Binder design against protein D2 from Bemisia tabaci

The target is protein D2 isoform X2 from the whitefly Bemisia tabaci, possibly just one domain of it. The site combines a largely hydrophobic patch of strands with nearby loops and a short stretch of helix.

Target sequence: MEVVFTGTNCPEDGRLVNFGNEIDPAETKEEPSIEWPADPNLNYALVFIDPDAPSKALPTMREWQHWLVVNIPGNDITSGKVLTEYEGASPPNGTGPHRYVFVVYQQPRENMTFDEPTIMKGSEQYRAIFCTKSFADENKLGKPIAVNFFQSEVPKREEDLSLIDSIN

Starting 67-residue minibinder: MIFSMYLDGKKYEFDEEDIRELGEFLKEKYGEYDEDESLEQIFSDIVYNPFISDDEELLALLKKEGN

Here is the predicted structure of the unmutated complex.
């Protein structure tokens, strides 16, 4: 799965998600561009979660759902049905790095009905204690066909990496 | 084929042999993985499944096998 953040806080070429690299939460404010080897005749479900909420050491809110889109035709996420509206990485200050995981499933049918609440951007209700595996099992989605993830934490201080790191 | 991931801010790389060894570990500990399961599927389980990705034995094995 290729995932690229391209919002206003990102580098000119975007920020690539690459299996656990650290990304500043500010770079994740807007929905990323996502691509997987989709069949244009099939439907897909996209899950975006934080399993480390409120922290990796004590994940009492595992999993926190950040985005849930179902009935995606091929690779066209915008034509899917949004069940949980996108919220970027939001790790609490002082909790260390959290994992932010993208998961894609192939659906057994088109236009499936999912028994999930609709969760709006800015709402925290029902985001906590989502179980991605139970969601997949209940809807017969099988194993993921694509995954990727990054890590994110609140920056503790601003550093000038361009000059200092290039000298050393 | 090289697979990679970051663990504790360090990049680890795994070849096909490493991923199959991790697959054998997963099969022994968590039950049956099909012998026909692709290397990509084995790696995906390590990434996404919290019952597996938090396993301290697996994390130790990843750091030992990775470069």
């Amino acid at each position: 799965m290729e995932v690229v953040f391209t919002g206003t806080n990102c580098p000119e070429d975007g920020r690539l998600v690459n299996f656990g690299n650290e990304i500043d939460p500010a770079e994740t404010k807007e929905e990323p561009s996502i691509e997987w080897p989709a069949d244009p005749n099939l439907n897909y479900a996209l899950v975006f979660i934080d399993p480390d909420a409120p922290s990796k050491a004590l994940p009492t809110m595992r999993e926190w759902q950040h985005w849930l889109v179902v009935n995606i035709p091929g690779n066209d996420i915008t034509s899917g049905k949004v069940l949980t509206e996108y919220e970027g990485a939001s790790p609490p200050n002082g909790t260390g790095p959290h994992r932010y995981v993208f998961v894609v499933y192939q659906q057994p049918r088109e236009n499936m009905t999912f028994d999930e609440p609709t969760i709006m951007k800015g709402s925290e209700q029902y985001r906590a204690i989502f179980c991605t595996k139970s969601f997949a099992d209940e809807n017969k989605l099988g194993k993921p066909i694509a995954v990727n993830f990054f890590q994110s934490e609140v920056p503790k201080r601003e550093e000038d990496l361009s000059l200092i790191d290039s000298i050393n | 084929m090289i697979f990679s991931m970051y663990l504790d801010g360090k990049k680890y790389e795994f070849d096909e042999e490493d991923i199959r060894e991790l697959g054998e570990f997963l099969k022994e500990k968590y039950g049956e993985y099909d012998e026909d399961e692709s290397l990509e599927q084995i790696f995906s389980d390590i990434v996404y499944n919290p019952f597996i990705s938090d396993d301290e034995e697996l994390l130790a094995l990843l750091k030992k096998e990775g470069n």

The binder docks mainly through its second helix and first strand. All structures and effects here come from computational predictions, with nothing measured. Each variant is built on and compared with the incumbent, the best design so far.

1. With asparagine in place of Ser44 and methionine in place of Ser53, the modelled interface improves, and both are carried forward. Position 44 still rests against target Val147, while position 53 trades a hydrogen bond to target Arg99 for a glancing touch. These contacts don't explain the gain, and neither swap can be credited alone.

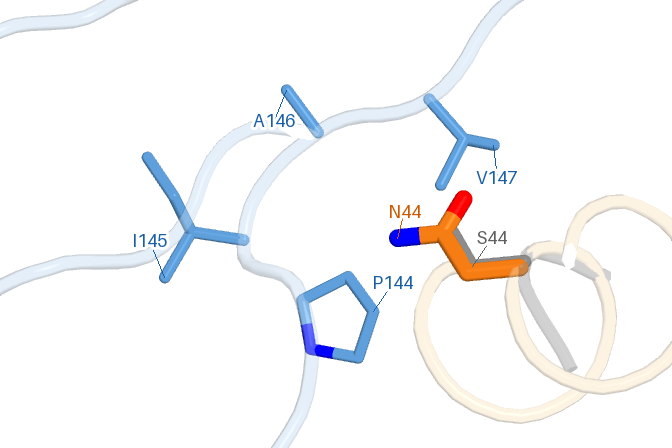
Asparagine in place of Ser44 near target Ile145 and Val147, with the old side chain gray, the new one orange and target residues blue. In every panel, a dashed line is a polar contact in that particular model; some don't hold up in repeat predictions, and the text doesn't count them.

2. Tryptophan in place of Asp54 sends computed binding sharply down, leaving no reliable docking arrangement. The aspartate, in a loop after the second helix, forms salt bridges with target Arg62 and Arg99. A bulky, uncharged ring probably fits poorly there.

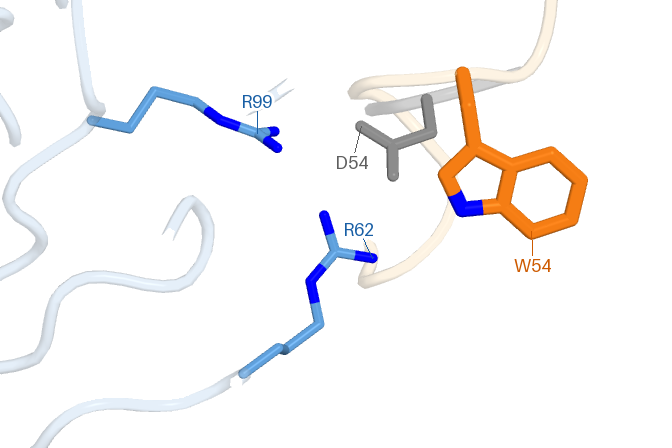
Tryptophan in place of Asp54, overlaid on the earlier pose beside target Arg62 and Arg99.

3. Leucine in place of Tyr6, with tyrosine in place of Phe51, is predicted to be strongly deleterious. Tyr6, on the first strand, makes a backbone hydrogen bond with target Phe19 and covers Gly20 and Asn21, whereas Phe51 only grazes target Arg62. The variant's placement is uncertain, and either swap could be responsible.

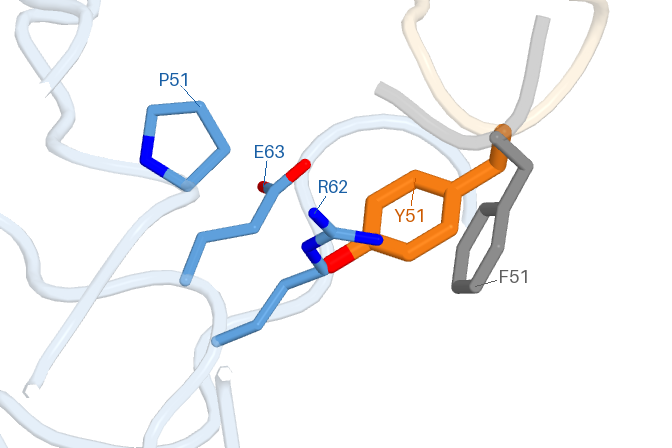
Tyrosine in place of Phe51, overlaid on the earlier pose near target Pro51, Arg62 and Glu63.

4. Lysine in place of Val47 underperforms badly in silico, with no dependable pose. The valine points from the second helix into target Val147 and Phe149. Burying a charge against those greasy side chains is likely costly.

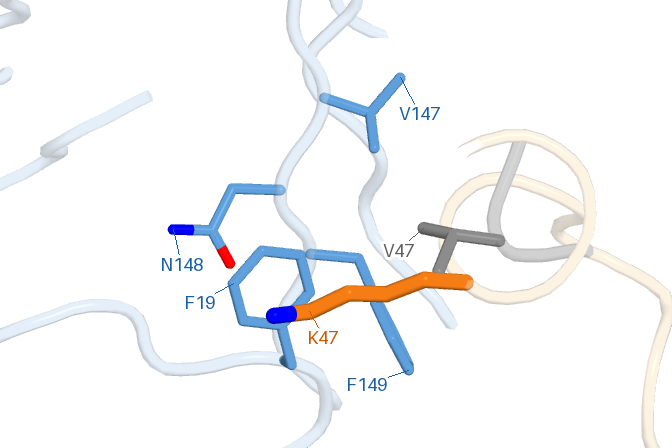
Lysine in place of Val47, overlaid on the earlier pose near target Phe19, Val147 and Phe149.

5. Given phenylalanine in place of Met5 and leucine in place of Glu40, the modelled interface deteriorates severely and the docking becomes unclear. Met5 lies against target Phe19, and Glu40 brushes target Ile145. A rigid ring may fit worse than flexible methionine, though the swaps aren't separated.

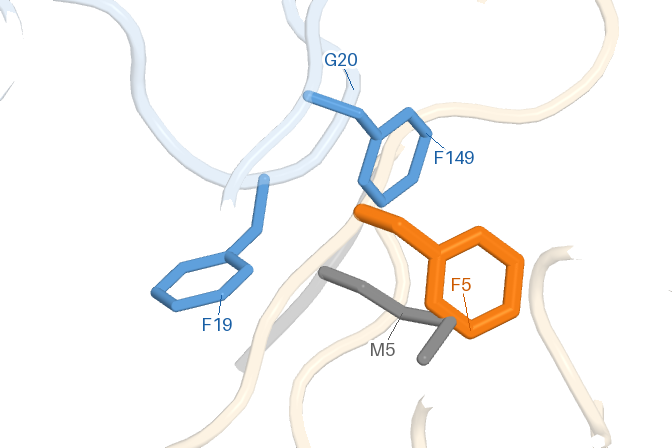
Phenylalanine in place of Met5, with target Phe19, Gly20 and Phe149.

6. Tyrosine in place of Phe43, together with glutamate in place of Asp54, is expected to hurt greatly. No trustworthy pose emerges. Phe43 sits against target Phe19, where a hydroxyl may be unwelcome. Glutamate keeps the charge at 54, but its extra length could misalign the salt bridges. Either might matter.

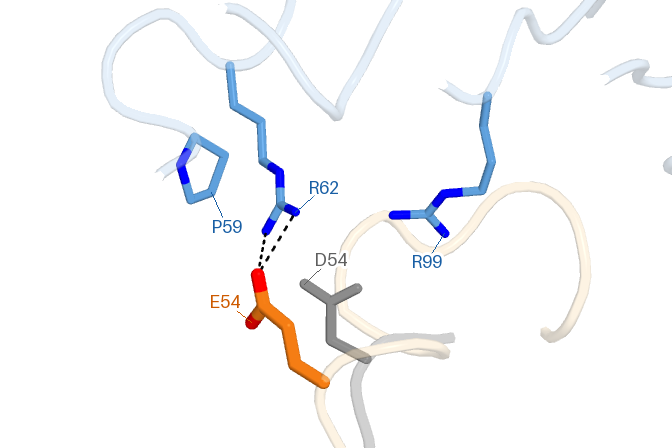
Glutamate in place of Asp54, with target Pro59, Arg62 and Arg99.

7. With valine in place of Phe51, computed binding goes up, making this the new incumbent. The phenylalanine only skims target Arg62, and valine has no consistent target contact. Shedding bulk may let the helix settle better, but no new contact accounts for the gain.

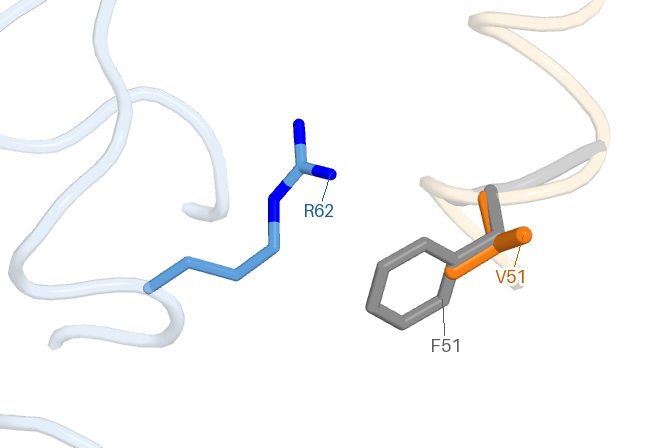
Valine in place of Phe51, beside target Arg62.

8. Aspartate in place of Met5, plus alanine in place of Tyr33, underperforms by a wide margin in silico and cannot be placed reliably. Aspartate is a poor substitute for methionine's hydrophobic contact with target Phe19. Tyr33, in a loop, makes no lasting target contact, but losing it could disturb the binder's own fold.

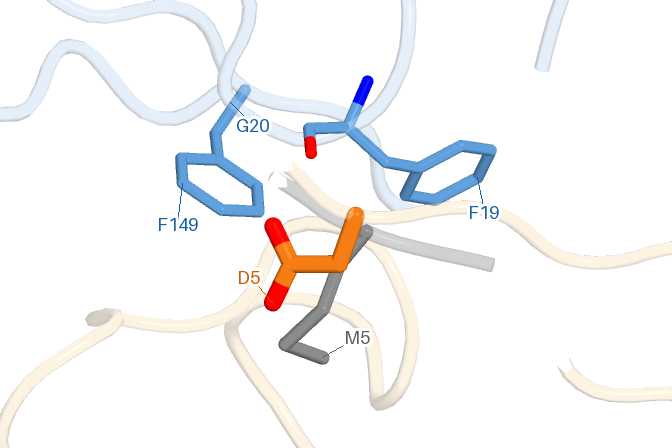
Aspartate in place of Met5, overlaid on the earlier pose near target Phe19, Gly20 and Phe149.

9. Histidine in place of Tyr48 is predicted to be deleterious. This helix position keeps its contacts with target Val103 and Pro144 and adds Val147. The smaller, more polar ring may cover that nonpolar surface less well.

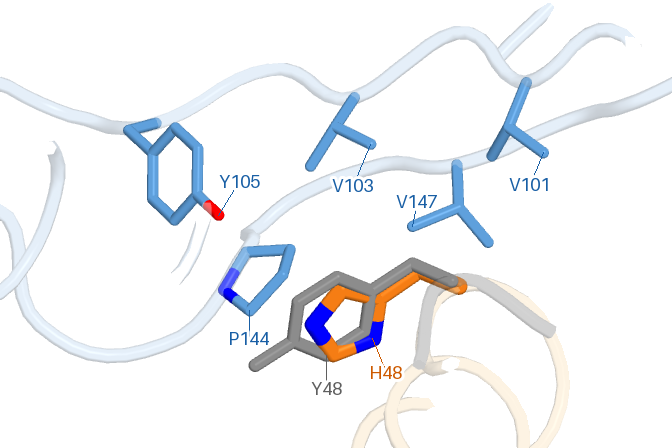
Histidine in place of Tyr48, among target Val103, Pro144 and Val147.

10. Isoleucine in place of Tyr48 also brings computed binding down. It touches the same target residues as histidine, so hydrophobicity alone seems insufficient. Both results suggest that tyrosine's size and shape suit this spot.

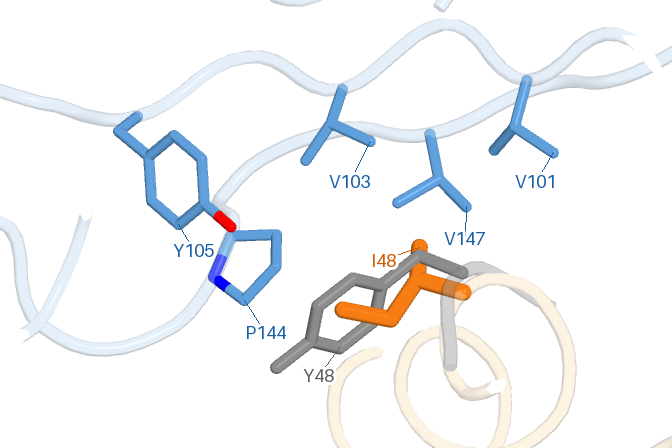
Isoleucine in place of Tyr48, among target Val103, Pro144 and Val147.

11. Methionine in place of Glu37 is predicted to be neutral and is not kept. The loop's salt bridge to target Lys143 gives way to simple packing against that lysine, which apparently serves about as well.

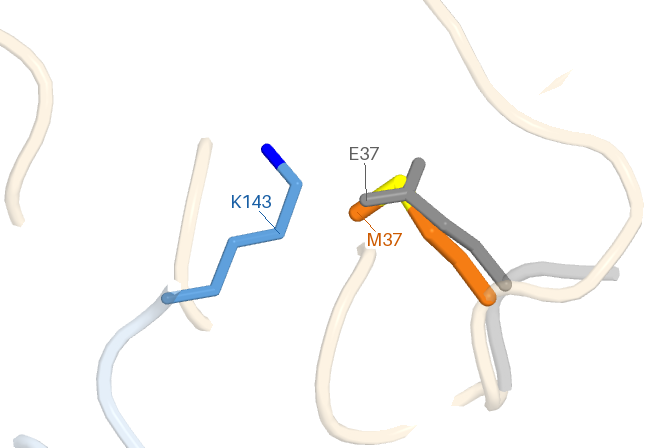
Methionine in place of Glu37, beside target Lys143.

12. Tryptophan in place of Pro50 outperforms the incumbent in silico and is adopted. Proline lies against target Pro51 and Arg62, whereas the new residue hydrogen-bonds through its backbone to target Arg99. Binder Val51 now reaches target Val101. Binder Gln41 and Asn44 bond to the backbone of target Pro144 and Ile145 respectively, with Asn44 leaving Val147. Removing proline's constraint may reseat the helix, so the ring itself need not be the cause.

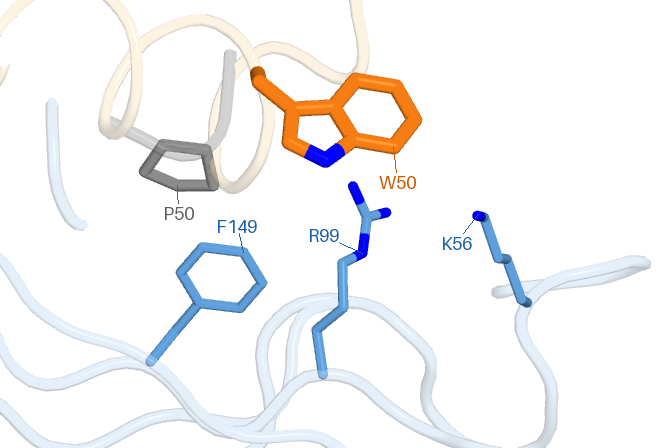
Tryptophan in place of Pro50, with the old binder overlaid on the new pose near target Lys56, Arg99 and Phe149.

13. Glutamate in place of Met53 leaves computed binding about level, so methionine stays. A faint touch on target Arg62 becomes packing and a salt bridge with target Lys133, while binder Ile52 loses target Ile49. The gain and loss may cancel.

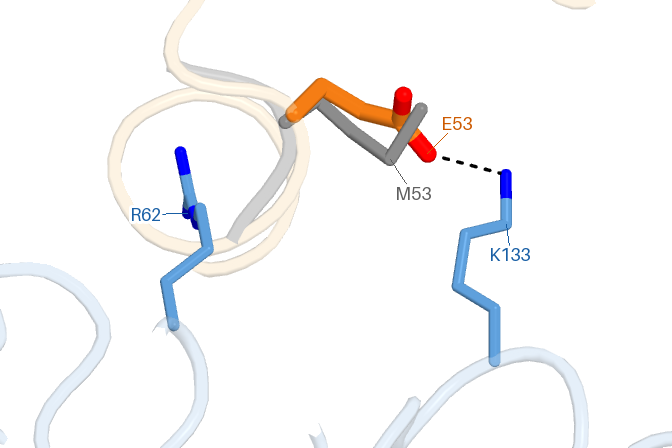
Glutamate in place of Met53, with target Arg62 and Lys133.

14. Asparagine in place of both Glu37 and Asp54 is expected to make little difference, and the incumbent stands. Asn37 hardly reaches target Lys143, and binder Tyr48 loses target Val103. Asn54 still leans on target Arg62 and hydrogen-bonds to Arg99, although the salt bridges are gone. In this background, a small polar residue at 54 seems to suffice without charge.

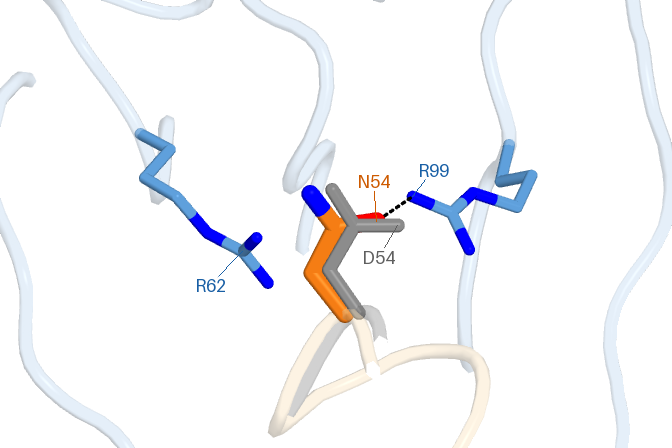
Asparagine in place of Asp54, with target Arg62 and Arg99.

15. With tryptophan in place of Tyr6 and serine in place of Glu32, the modelled interface is essentially unchanged, and neither is retained. Tryptophan preserves the backbone bond to target Phe19 and the contacts with Gly20 and Asn21, suggesting that another aromatic fits. Serine gives up only a marginal contact with target Lys143.

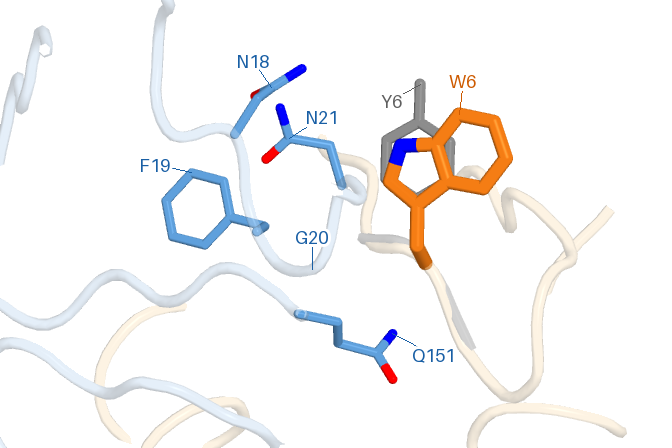
Tryptophan in place of Tyr6, along target Phe19, Gly20 and Asn21.

16. Alanine in place of Asn44, with valine in place of Ile52, is predicted to be beneficial, and both are kept. Alanine drops the hydrogen bond to target Ile145 and lightly touches Ala146 and Val147. Val52 retains a backbone bond to target Arg62 and shifts its packing from Ile49 to Thr132, while binder Val51 gains contact with target Arg99. Smaller side chains may allow closer seating, though their contributions can't be separated.

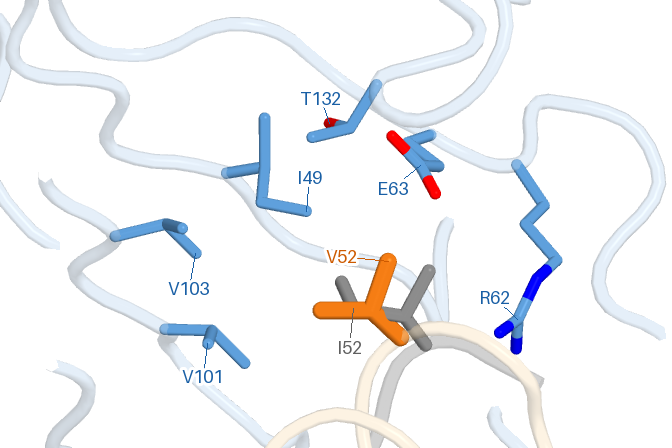
Valine in place of Ile52, near target Ile49, Arg62 and Thr132.

That variant is the overall best, far outperforming the start in silico with a confidently predicted interface. It differs from the start at Ala44, Trp50, Val51, Val52 and Met53.

Final sequence: MIFSMYLDGKKYEFDEEDIRELGEFLKEKYGEYDEDESLEQIFADIVYNWVVMDDEELLALLKKEGN

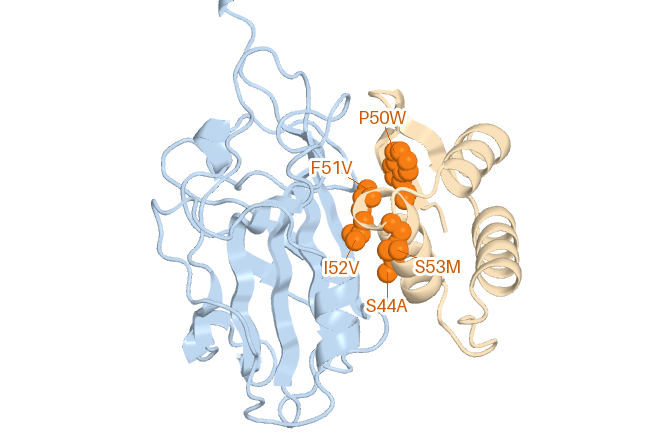
The final complex, with the target pale blue, the binder pale orange and side chains that differ from the start as orange spheres.

The predictions favor a hydrophobic center, with binder Met5, Phe43 and Val47 around target Phe19, Val47 also against Val147 and Phe149, and Tyr48 over Val103, Pro144 and Val147. Position 6 suits an aromatic residue whose backbone pairs with target Phe19. Along the second helix, they favor tryptophan over proline at 50, valine over phenylalanine at 51, and, as a pair, compact alanine at 44 and valine at 52.

At the edge, position 54 suits a small polar side chain, aspartate or asparagine, facing target Arg62 and Arg99. Positions 37 and 53, near target lysines, accept either glutamate or methionine. The models argue against lysine at 47, tryptophan at 54, and histidine or isoleucine at 48. Changes at 5 and 43 also look risky, although that evidence comes only from paired swaps.